Side-chain swaps in a minibinder against a Listeria BIG2 domain-containing protein

The target was a BIG2 domain-containing protein from Listeria monocytogenes, possibly a single domain of it: MEPTSVTVDSASKTVKVGETIKITAGVLPSGAPQDVTFTSSDEAKATVANDGTLTGVAKTTSAITVKVKTVSKPSIFKDVSVTVTDA

The starting minibinder, 91 residues long: SEFERIVRRLTRVLRRMIRENKFDEESIRRTVRFIRRMQNLLARQPQGSRLARRITRIARAAIKIASAMASGKSPEEIKRAIRRFFRVARS

Backbone model:
């Protein structure tokens, strides 16, 4: 069964410099492969671990993007807007 | 262990950055890559374990270094953050 969409717990996330929060993702339909990757558009502002743990590195002037792709079909993805604020 | 290897590699990178007085975009990228590796390792540890707590402390110290560089702090401020990392890594 092939993925058709990625779900996320929020379309936007805010994290303080030096802190971590979680991006929780899922894949539909439930019978499709569930593995995802997370990619930050600017790791100098925020970096994201394989499990969706998002780390604030430096304050953003405009939001950056974390792209959440399915491993089995990377054309199926969801973008999460990320803002990093001062600690 | 994998944790000790990550810390030793980052320590060598940080020592070179100080020696060369070079805190540019490449230095930021290298430091952030180690932060990601530490967060990935942390995710594989039992929650609350002694190792998980140690990884957390060291990752926080590394984040302060990356943040100082990415925020354009002075070389002196960045070096202070690096020295704090060395103290945390030794404990």

All structures and binding changes here were predicted by computation, and none was confirmed by measurement.

The first mutant combined V32→I and R36→A in the binder's second helix. V32 had rested against target E43 and T47, while R36 formed a salt bridge with E43, touched T47 and hydrogen-bonded to the target backbone at V48. Relative to the starting design, the current lead, the pair greatly weakened the predicted association. No reliable bound structure emerged, and neither swap could be blamed alone.

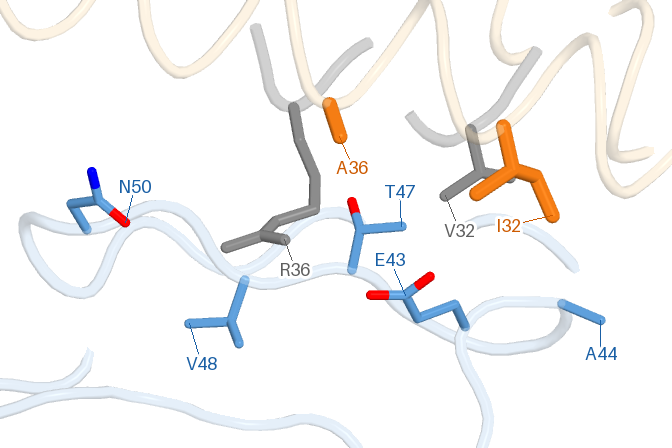
V32→I and R36→A near target E43, T47 and V48, with old side chains gray, new ones orange and target residues blue. In every panel, a dashed line is a polar contact in that particular model; a bond that most other predictions lack is treated as absent in the text.

The next mutant paired V32→I with R36→K, at the same positions facing target E43 and T47. It was predicted to bind more loosely and was dropped. I32 kept valine's contacts and K36 kept the salt bridge, but the hydrogen bond to target V48 disappeared, as did binder I28's contact with target A44. Lysine may have replaced arginine only in part, or the larger isoleucine may have fitted poorly.

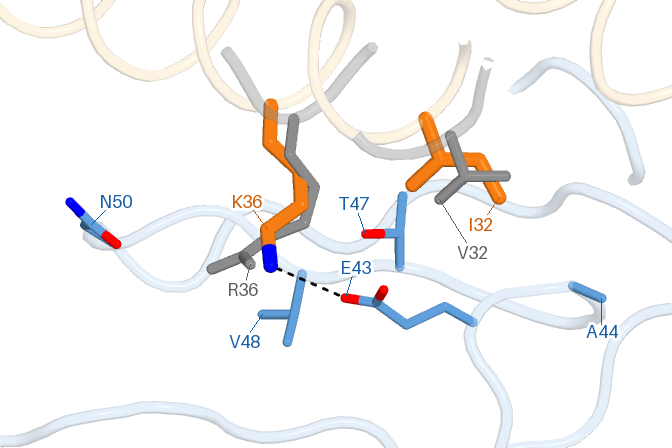
R36→K and V32→I beside target E43, A44, T47 and V48.

R36→G came with N40→T, altering both the partner of target E43 and an asparagine that lay against target N50 and hydrogen-bonded to its backbone. The variant showed a large loss of predicted affinity and could not be placed with confidence. Lost polar contacts and glycine's tendency to loosen helices were both plausible causes.

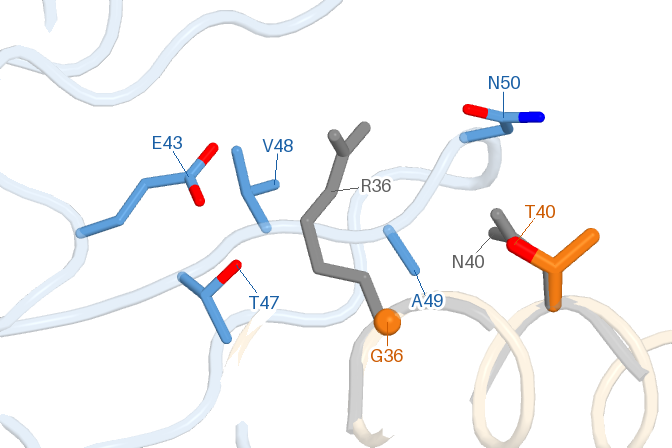
R36→G and N40→T laid onto the earlier design's pose, near target E43, V48 and N50.

Another mutant carried E26→R, at a position with no steady target contact, and S67→A, at a third-helix serine hydrogen-bonded to the backbone of target V57. The computed outcome was essentially no change, so the current lead stayed. A67 only brushed target V17 and V57. Elsewhere, binder R29 gained a salt bridge to target D42 and contact with A44, while binder E25 approached the like-charged D42. Gains and losses may have cancelled.

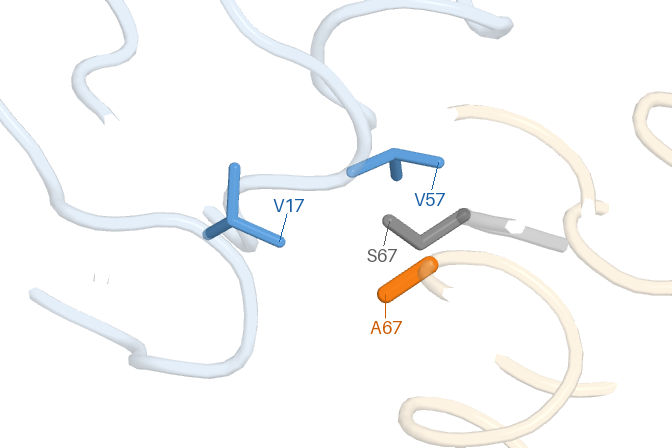
S67→A beside target V17 and V57.

Q39→V replaced a second-helix glutamine that grazed target T20, A49, T53 and T55. This variant was expected to bind less strongly and was set aside. Valine sat more firmly against A49 and T53, so the contacts did not explain the decline. The threonine-rich patch may prefer a polar neighbor, or valine may have suited the helix less well.

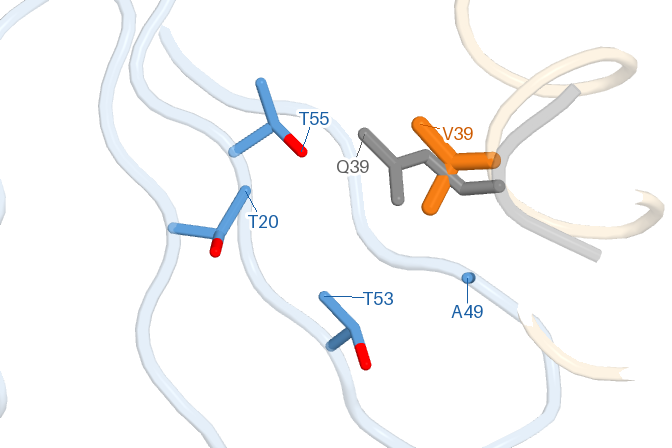
Q39→V facing target T20, A49, T53 and T55.

V32→K and A43→P both fell in the second helix, where V32 touched target E43 and T47 and binder A43 just reached target D51. With these introduced, the predicted verdict was severe impairment, with no dependable binding arrangement. Proline could have disrupted the helix, and lysine could have been too long for position 32.

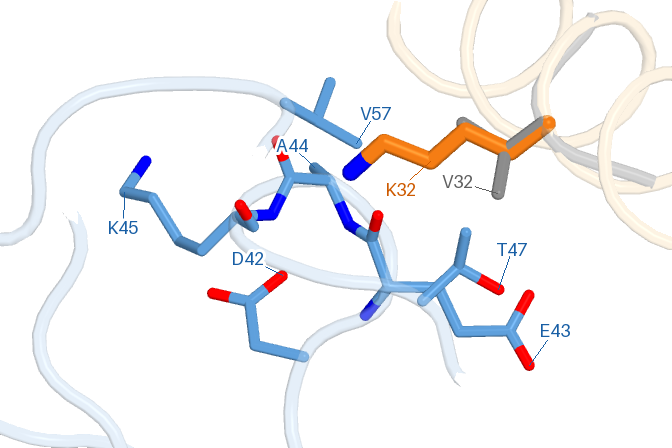
V32→K laid onto the earlier design's pose, near target E43, K45 and T47.

S67→F exchanged the serine bonded to target V57's backbone for an aromatic residue. Relative to the current lead, it sharply weakened the modelled association and left the binder's placement uncertain. Since a mutant with alanine here had been tolerated, the ring's bulk was a likelier cause than the missing hydroxyl.

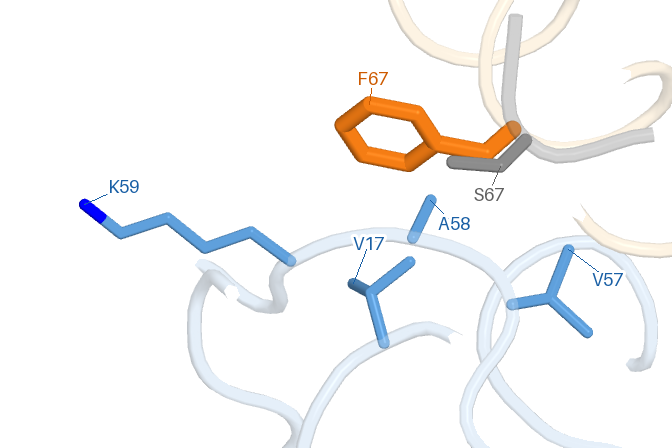
S67→F near target V17, V57, A58 and K59.

I35→V shortened a second-helix residue that lightly touched target T47. The mutant was predicted to bind much like the current lead and was not kept. V35 had no steady target contact, while binder V32 picked up target V57 and binder N40 picked up target A49. The original light touch apparently mattered little.

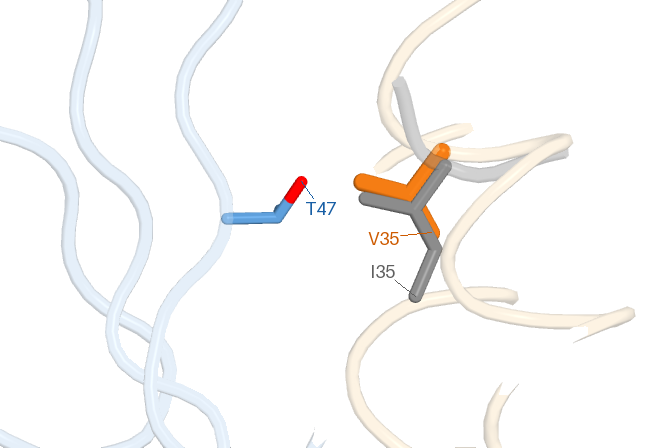
I35→V beside target T47.

R36→S was combined with A66→R, changing the arginine paired with target E43 and a third-helix alanine that skimmed target V57. The result was a large predicted affinity loss, without a trustworthy complex. Serine was probably unable to stand in for arginine, though crowding at position 66 could also have contributed.

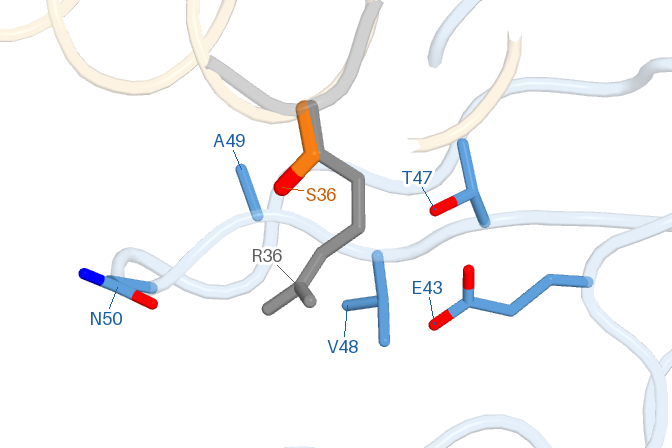
R36→S laid onto the earlier design's pose, near target E43, T47 and V48.

A single swap, R36→Q, was then made at the residue contacting target E43, T47 and V48. The computed outcome was a steep decline. Glutamine kept the hydrogen bond to V48's backbone but lost the salt bridge and the packing against T47. This suggested that arginine's charge and reach mattered in a way the hydrogen bond could not replace.

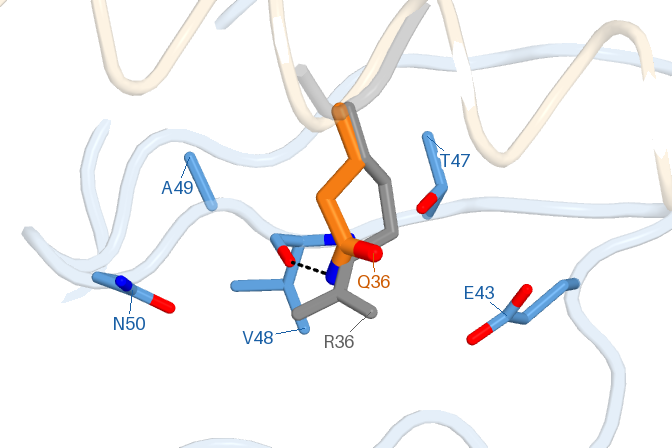
R36→Q facing target E43, T47 and V48.

I28→A trimmed a second-helix side chain that leaned on target A44. The variant was predicted to bind more strongly and became the current lead. A28 made no steady target contact, while binder N40 gained packing against target A49. Less bulk may have let the helix settle better, and alanine also favors helical structure.

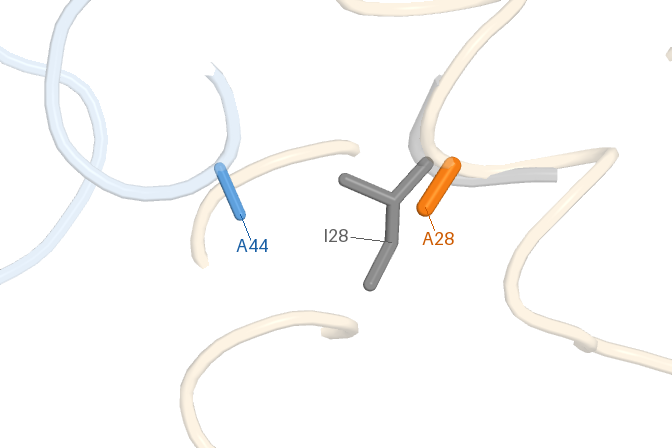
I28→A beside target A44.

On that background came V32→F and R36→M. V32 still touched target E43 and T47, and R36 now lay against target V48 while keeping its salt bridge to E43. With both swaps introduced, the modelled verdict was major impairment, and no convincing complex was found. An oversized ring, the missing positive charge or both may have been responsible.

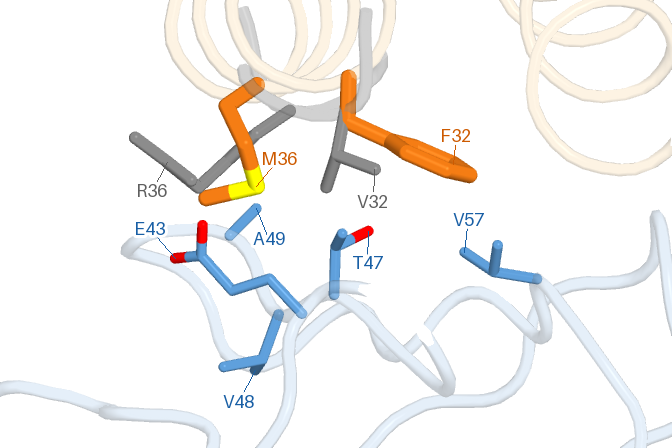
V32→F and R36→M near target E43, T47, V48 and V57.

V32→A shrank the valine lying against target E43 and T47. Relative to the current lead, it strengthened the predicted association and was carried forward with A28. A32 touched only E43, but salt bridges appeared from binder E25 to target K45 and from binder R29 to target D42. A smaller side chain plausibly let these pairs meet, outweighing E25's new proximity to the negative D42.

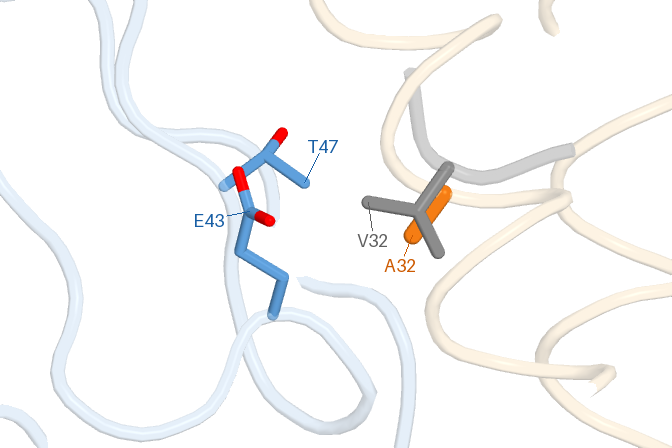
V32→A facing target E43 and T47.

R84→N changed a fourth-helix residue with no lasting target contact. The mutant was expected to bind about as tightly as the current lead and was not adopted. Asparagine also stayed clear of the target, which probably explained the indifference.

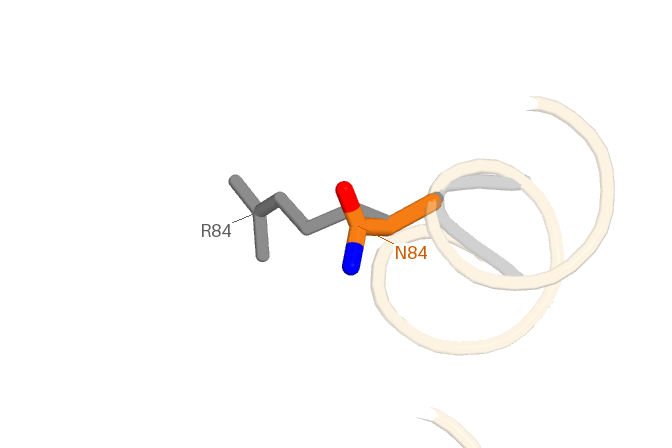
R84→N, with no target residue close enough to draw.

A32→I enlarged the alanine resting on target E43. This variant gave a predicted affinity loss, so alanine stayed. Isoleucine reached target T47 as well as E43, but the salt bridges from binder E25 and R29 vanished, along with E25's close approach to target D42. Bulk here seemed to hold that part of the helix away from the target's charged loop.

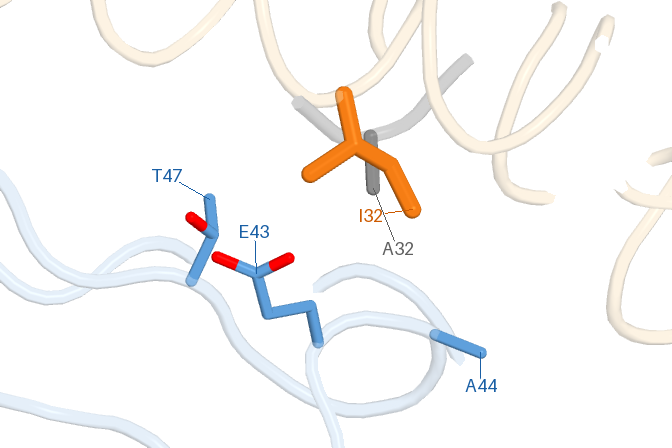
A32→I near target E43, A44 and T47.

A28→I restored the starting residue where alanine now grazed target A44. The computed outcome was a decline, and the current lead stood. I28 pressed against A44 again, while binder S67 lost its hydrogen bond to target V57. A larger residue on one helix may have shifted how the neighboring helix sat.

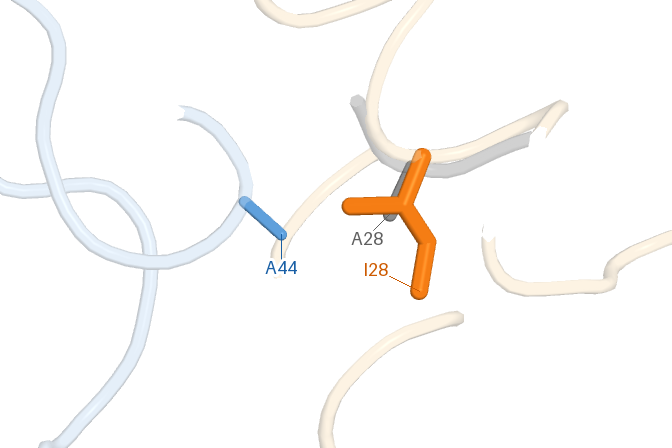
A28→I beside target A44.

N40→Q was paired with A70→T. N40 had touched target A49 and N50 and bonded to the N50 backbone, while A70, in the third helix, brushed target A44, K45 and A58. The variant was predicted to bind far less strongly. Q40 still touched A49 and hydrogen-bonded to N50, though no longer to its backbone, and T70 packed against K45 and A58. Either the altered bond or the added bulk could have been costly.

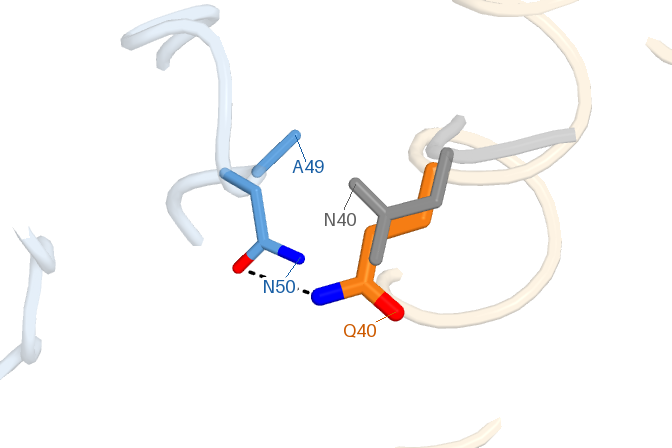
N40→Q facing target A49 and N50.

S71→T and S91→Q changed a third-helix serine in faint contact with target A58 and the binder's terminal residue, which had no steady contact. With both introduced, the predicted verdict was improvement, and this mutant became the current lead. T71 still only grazed A58 and Q91 gained no partner, so the contacts did not explain the gain, and neither swap could claim it alone.

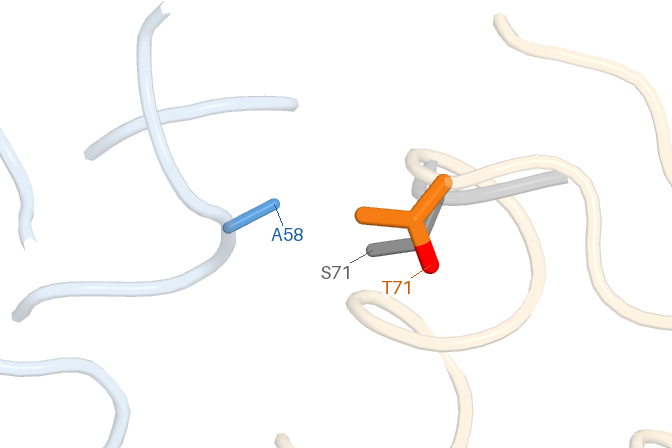
S71→T beside target A58.

Q47→P altered a binder loop residue that had no stable contact with the target. Relative to the current lead, it left the predicted association about the same and was not retained. Proline made no steady contact either, and the loop apparently accommodated it.

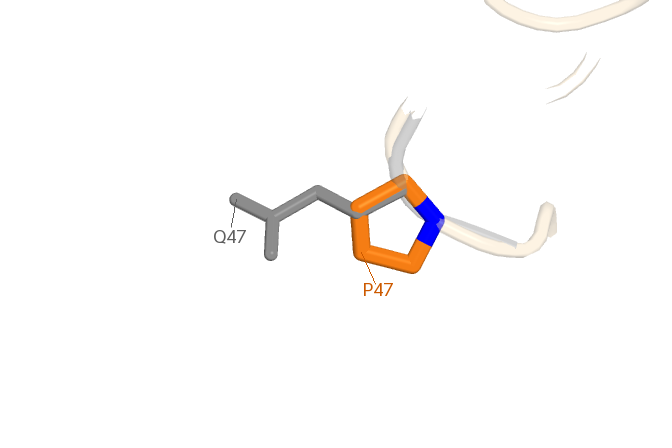
Q47→P, with no target residue near enough to show.

The best design carried I28→A, V32→A, S71→T and S91→Q. It had a confidently modelled interface and was predicted to bind far better than the start.

Its sequence: SEFERIVRRLTRVLRRMIRENKFDEESARRTARFIRRMQNLLARQPQGSRLARRITRIARAAIKIASAMATGKSPEEIKRAIRRFFRVARQ

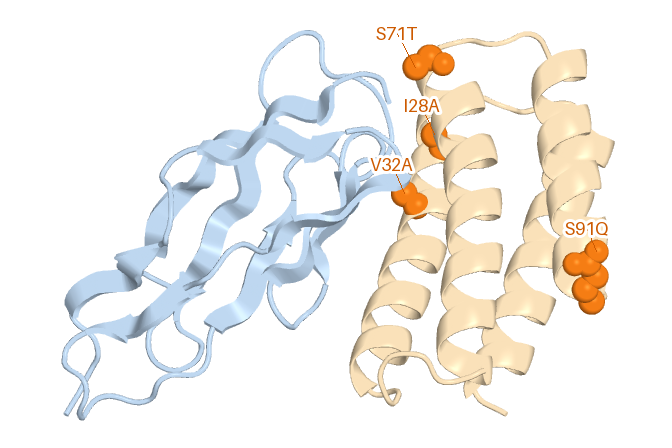
The final complex, with the target pale blue, the binder pale orange and side chains that differ from the start as orange spheres.

Against this target, the predictions favored a second helix that brought charged side chains to the target's D42–K45 loop. Binder R36 had the clearest support: it paired with target E43 and lay against T47 and V48, and every mutant lacking it fared worse. In the best design, binder R33 also paired with target E43, R29 with D42 and E25 with K45, although those binder positions were never varied. Alanine was preferred at binder positions 28 and 32, even though larger residues touched more of the target locally.

Beyond that loop, the favored interface kept binder N40 bonded to the backbone of target N50, and glutamine rather than valine at 39. On the third helix, the hydrophobic I63, never swapped, rested on target G18 and T55, and the small S67 bonded to the backbone of target V57. Binder T71 and Q91 were supported only as a pair. The predictions argued against removing R36, against bulk at 28, 32 or 67 and, less certainly, against replacing N40 or putting proline or glycine in the second helix.